Designing a nanobody against a Bartonella azoreductase

The target is FMN-dependent NADH-azoreductase from an unclassified Bartonella.

Target sequence: MRLLHIKVSQDLEGSSSRKASAYLVDKLKALHPDISETIIDLAQNPLPHLDSAMITAIFTKPELRNEAQWELLKKSDELVDQLFNHEILVISSPIYNLGLPSVLKAWFDHVTRAGRTFAFKSDGTKTGLVHNLKAFCVFSTGSIFSAGPFVSDDQFTPYVRVALEYIGIKDLTNFRIEGTQDAKTRDTALAHGLKQIDHFFEV

Starting nanobody, numbered sequentially along the chain: QVQLAESGGGLVQPGGSLRLSCSASGGTLSFFDMGWYRQAPGKQRELVASIAGFFPSITNYADSVKGRFTISRDNVEKRVYLEMNNLKPEDTAVYYCNADIDLDNYWGQGTQVTVSS

All structures and outcomes here come from computational prediction and may not match real binding.

1. Would mutating the binder's phenylalanine 31 to histidine, phenylalanine 32 to threonine, isoleucine 58 to serine and aspartate 104 to asparagine make a stronger or a weaker candidate? Result: Weaker, the prediction suggests. The mutations span all three binding loops (CDR1, CDR2 and CDR3) and remove three hydrophobic side chains. Neither design can be placed reliably on the target, so contacts cannot explain the drop. The starting design remains the reference, the best so far and the basis for the next round.

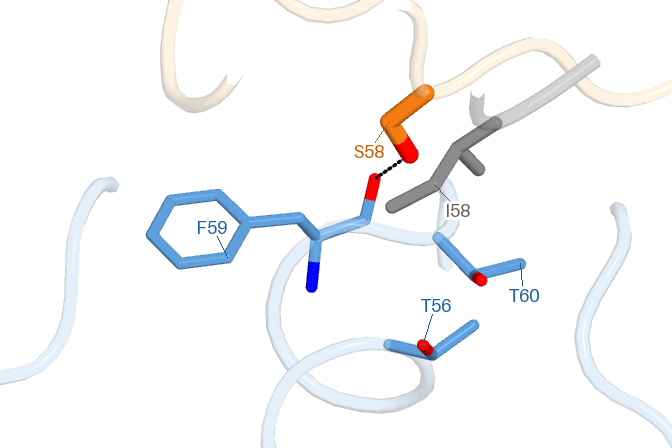
Isoleucine 58 to serine, with the old side chain in gray, the new one in orange and target Thr56, Phe59 and Thr60 in blue. In every panel, a dashed line is a polar contact in that particular model; only those that persist from model to model count as bonds in the text.

2. Is aspartate 100 to glutamate, in CDR3, worth pursuing? Result: Not for binding, which is predicted to stay about the same. The side chain keeps its charge and grows by one carbon, and the binder's placement is still uncertain. Asp100 stays.

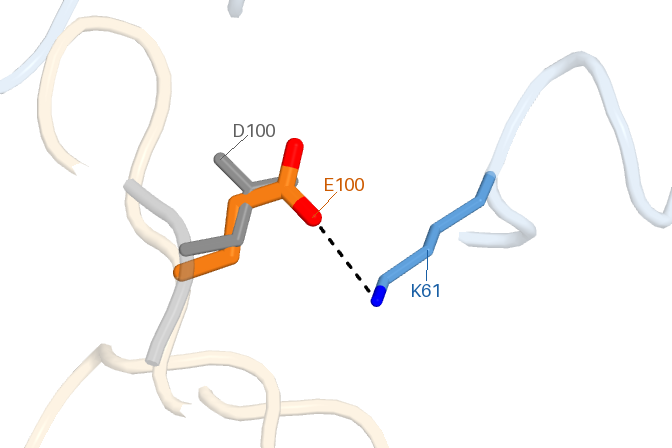
Aspartate 100 to glutamate, shown with target Lys61.

3. Is threonine 28 to valine, in CDR1, enhancing, neutral or detrimental for affinity? Result: Enhancing, by prediction. A methyl replaces a hydroxyl, and the binder now takes a defined position. Val28 rests against target Gly124 and forms a backbone-to-backbone hydrogen bond with target Ser122. A nonpolar side chain may sit more comfortably against that glycine. This variant becomes the reference.

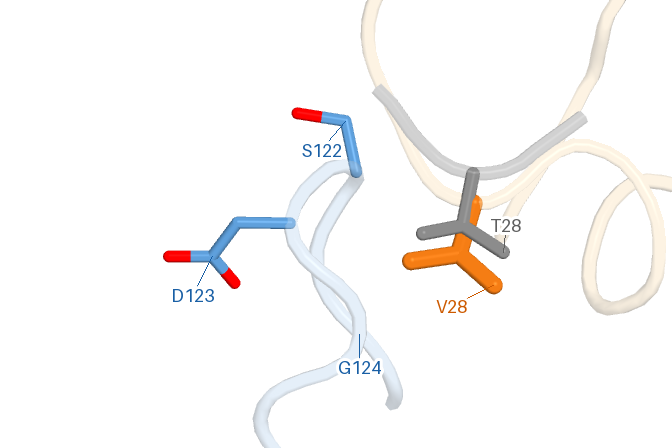
Threonine 28 to valine, shown with target Ser122, Asp123 and Gly124.

4. Phenylalanine 32 to glutamine, in CDR1, would impair recognition of the target. True? Result: True, predicted recognition suffers badly. Phe32 lies against target Ser122, and with glutamine there the binder no longer has a reliable placement. The flat ring probably gives support that a flexible, polar side chain cannot. Phe32 stays.

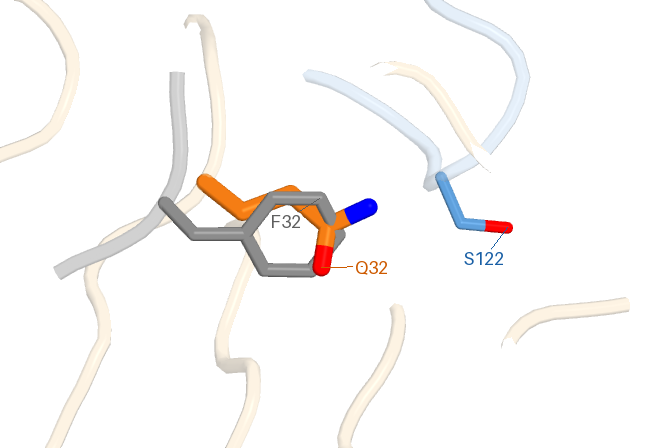
Phenylalanine 32 to glutamine, shown with target Ser122.

5. Would serine 50 to glutamine, in CDR2, give a stronger or a weaker candidate? Result: Stronger, as modelled. Ser50 only grazes target Leu64, whereas Gln50 hydrogen-bonds to the backbone of target Phe59 and Lys61 and lies against Thr60 and Lys61. Its longer reach and its amide, which can both donate and accept hydrogen bonds, seem to suit this stretch. Binder Leu47 also gains contact with target Lys61 and Glu63, and binder Asn60 bonds to target Thr60, although Val28 loses its backbone bond. Gln50 joins the reference.

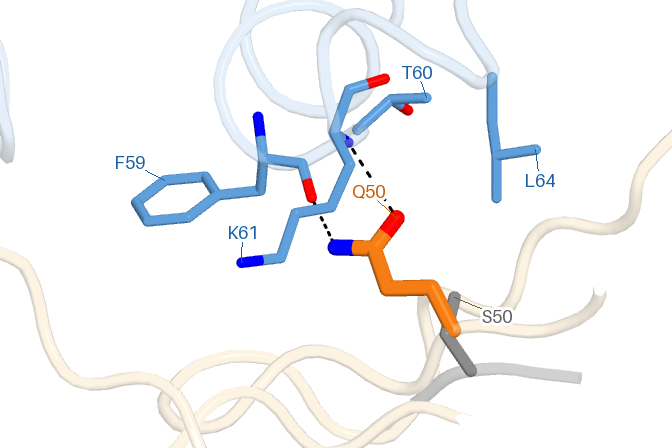
Serine 50 to glutamine, shown with target Phe59, Thr60, Lys61 and Leu64.

6. Is phenylalanine 55 to tyrosine, in CDR2, worth pursuing? Result: Yes, it is predicted to bind better. The ring keeps its contact with target Phe59 and now also reaches target Ile55, both helical residues. The added hydroxyl shows no hydrogen bond to the target, so the gain may come from covering more of this hydrophobic surface. Tyr55 is carried forward.

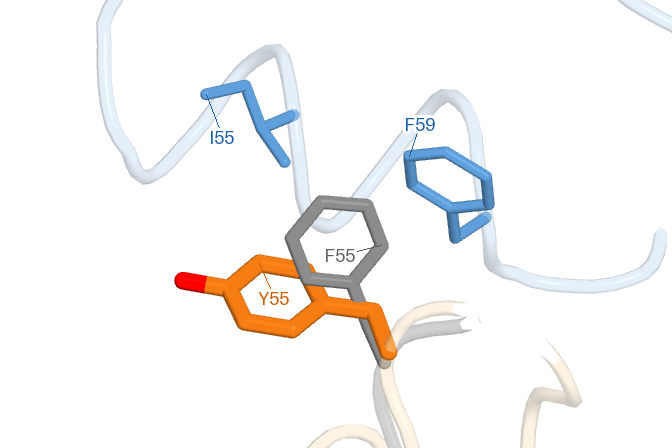
Phenylalanine 55 to tyrosine, shown with target Ile55 and Phe59.

7. Is glutamine 50 to lysine enhancing, neutral or detrimental? Result: Strongly detrimental to predicted affinity. Lys50 touches target Leu64 but makes neither of glutamine's bonds to the backbone. Binder Leu47 loses target Lys61, and binder Asn60 loses target Thr60. A positive charge so close to Lys61 may be unwelcome. New contacts elsewhere, including a salt bridge from binder Asp33 to that lysine, do not compensate, and Gln50 stays.

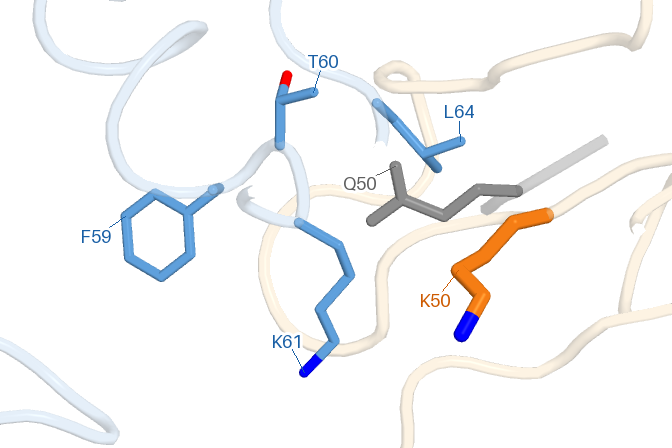
Glutamine 50 to lysine, shown with target Phe59, Thr60, Lys61 and Leu64.

8. Isoleucine 101 to serine, in CDR3, would impair recognition. True? Result: True, and the computed loss is large. Ile101 lies along target Phe120, Lys121 and Ser122, while the serine variant has no dependable placement. In this reference, isoleucine's hydrophobic bulk appears to anchor the loop. The mutation is set aside.

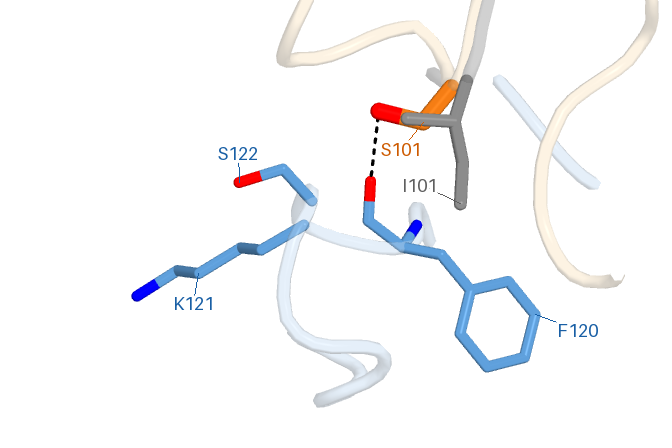
Isoleucine 101 to serine, shown with target Phe120, Lys121 and Ser122.

9. Would aspartate 102 to glycine, in CDR3, give a stronger or a weaker candidate? Result: Weaker, according to the prediction. Asp102 hydrogen-bonds to the backbone of target Gly115 and Phe120 and also touches Ala119, whereas Gly102 keeps no lasting contact. Its binder neighbors Leu103 and Asp104 lose their bonds to the target backbone too, which suggests that this part of the loop loosens. The reference is unchanged.

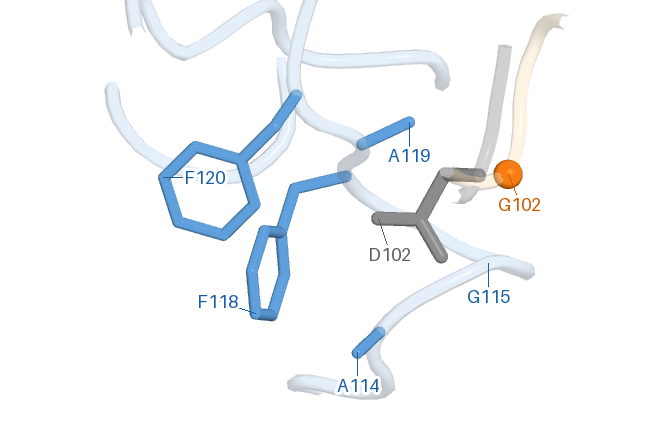
Aspartate 102 to glycine, shown with target residues including Gly115, Ala119 and Phe120.

10. Is it worth combining phenylalanine 31 to valine, phenylalanine 54 to glycine, isoleucine 101 to serine and aspartate 102 to glycine? Result: Yes, predicted binding improves. In CDR1, Phe31 touches target Gly124, while Val31 meets target Phe120. In CDR2, Gly54 gives up the contact that Phe54 makes with that same ring. Ser101 lies against target Phe120 and bonds to its backbone through both main chain and hydroxyl, and Gly102 only brushes target Gly115 and Ala119. Binder Tyr37 gains a hydrogen bond to target Glu63 and binder Ala52 meets target Phe59, while Leu103 and Asp104 lose their bonds to the target backbone. Two of these mutations hurt on their own, so the loops probably rearrange together around Phe120, and no single change can take the credit. All four enter the reference.

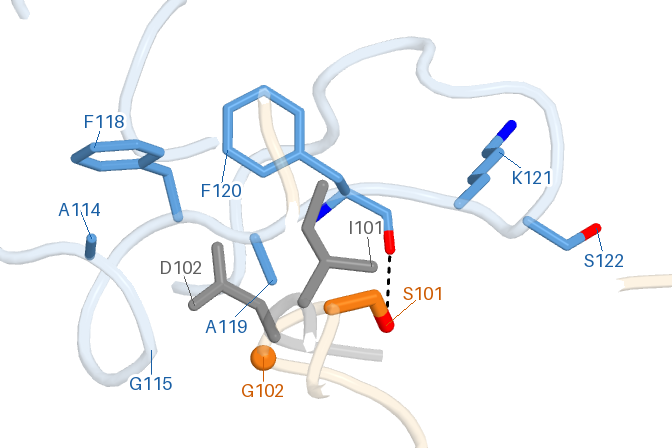
Isoleucine 101 to serine and aspartate 102 to glycine, shown with target residues including Gly115, Ala119, Phe120 and Lys121.

11. Is glycine 102 to valine enhancing, neutral or detrimental? Result: Detrimental to modelled affinity. Valine makes fuller contact with target Gly115 and Ala119, but binder Ser101 loses its main-chain bond to target Phe120 and binder Leu103 leaves target Lys121. The branched side chain may keep the loop from lining up with the target strand. Gly102 stays.

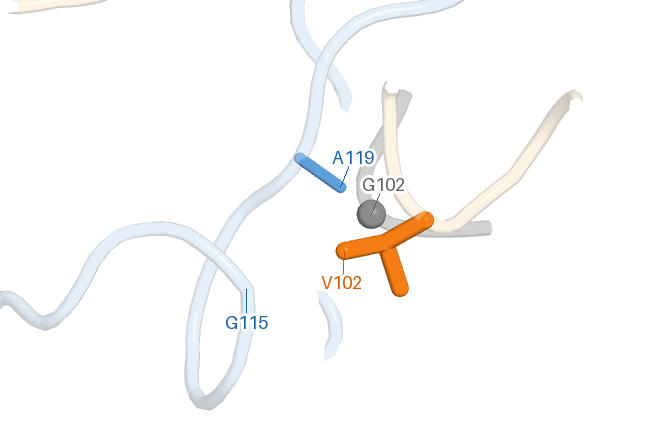
Glycine 102 to valine, shown with target Gly115 and Ala119.

12. Serine 101 to valine would impair recognition. True? Result: True, recognition is expected to weaken. Val101 keeps the main-chain bond and the contact with target Phe120, but it has no hydroxyl for the side-chain bond. Binder Leu103 also loses target Lys121. With the loops in this arrangement, serine's bond seems to matter more than hydrophobic bulk, and Ser101 stays.

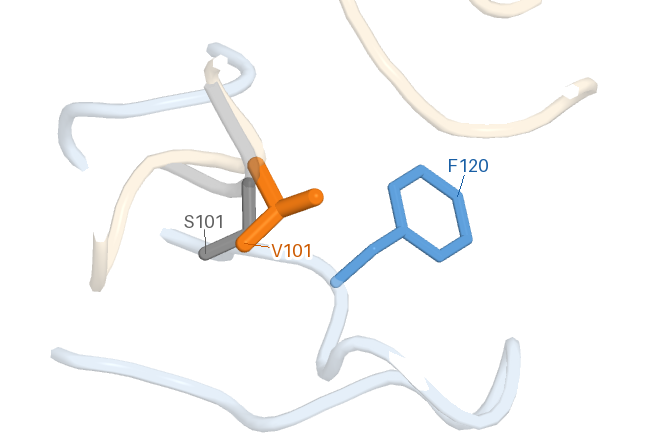
Serine 101 to valine, shown with target Phe120.

13. Would glutamine 50 to tryptophan give a stronger or a weaker candidate? Result: Weaker, as computed. The large ring leans on target Lys61 but makes neither of glutamine's hydrogen bonds. Binder Asp33 loses contact with that lysine, and binder Tyr37 loses its bond to target Glu63. Size appears to be a poor substitute for a well-placed amide, so the reference keeps Gln50.

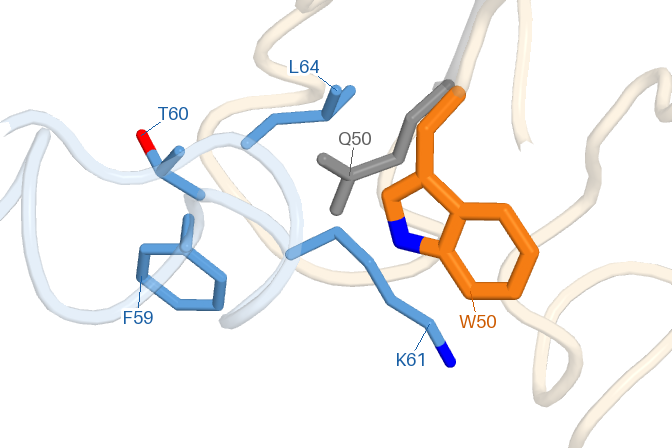
Glutamine 50 to tryptophan, shown with target Phe59, Thr60, Lys61 and Leu64.

14. Is glutamine 50 to glutamate worth pursuing? Result: No, it is predicted to bind worse. Glu50 touches target Lys61 and Leu64 and still bonds to the Lys61 backbone, but no longer to that of Phe59. Glutamate has nearly glutamine's shape but lacks its hydrogen bond donor, which probably explains the missing bond. Binder Asp33 and Tyr37 lose the same contacts as in the previous round. Gln50 stays.

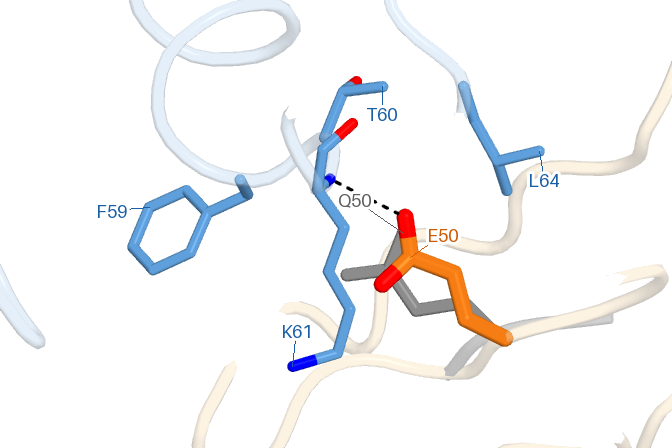
Glutamine 50 to glutamate, shown with target Phe59, Thr60, Lys61 and Leu64.

15. Is serine 101 to glutamate enhancing, neutral or detrimental? Result: Strongly detrimental to predicted affinity. Glu101 keeps the main-chain bond and touches target Phe120 and Lys121, but the hydroxyl's bond is gone, and binder Leu103 shifts from target Lys121 to Leu129. The contacts alone do not explain why this costs more than valine, though partly burying a charge could. Ser101 stays.

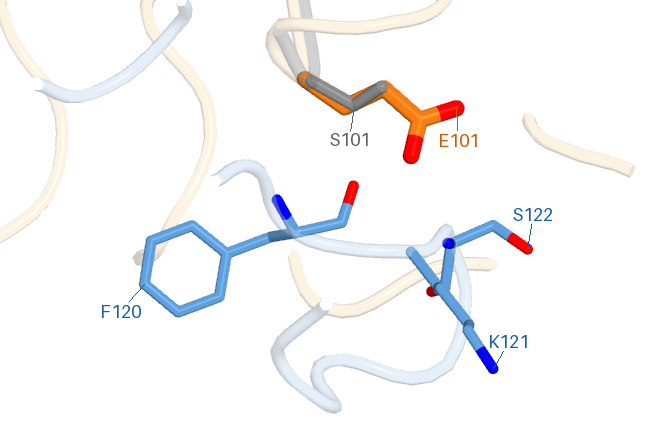
Serine 101 to glutamate, shown with target Phe120, Lys121 and Ser122.

The best design overall is the reference from round 10: QVQLAESGGGLVQPGGSLRLSCSASGGVLSVFDMGWYRQAPGKQRELVAQIAGGYPSITNYADSVKGRFTISRDNVEKRVYLEMNNLKPEDTAVYYCNADSGLDNYWGQGTQVTVSS

It differs from the start at Val28, Val31, Gln50, Gly54, Tyr55, Ser101 and Gly102. It is predicted to bind far better, and its interface is modelled with confidence.

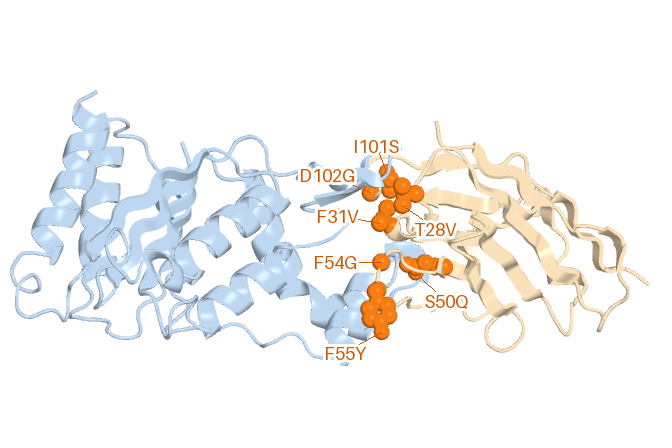
The final complex, with the target in pale blue, the binder in pale orange and side chains that differ from the start as orange spheres.

The predictions favor a binder that holds two patches of this target. At the first, around target Phe59 to Leu64, they favor glutamine at binder position 50, where the amide bonds to the target backbone. Around it, binder Leu47, Ala52 and Ile58 supply nonpolar contact, framework Tyr37 and Asn60 add hydrogen bonds, and Asp100 forms a salt bridge with target Lys61. Tyrosine is preferred to phenylalanine at binder position 55, although it is not among the final design's main contacts.

At the second patch, around target Ala119 to Gly124, the predictions favor nonpolar binder residues at 28, 31 and 103 and the phenylalanine ring at 32. They also favor a small hydroxyl at 101, bonded to the backbone of target Phe120, followed by glycine at 102. That pair is seen to help only in company with Val31 and Gly54.

The changes to avoid, by these predictions, are a charged or bulky residue at binder position 50, glutamine at 32, and serine 101 or glycine 102 introduced alone. Once that pair is in place, valine at either position is disfavored, and glutamate at 101 especially so. An extra contact is not enough reason to keep a mutation: the bond between binder Val28 and target Ser122 returns in several variants predicted to bind worse, each of which gives up a hydrogen bond at position 50 or 101.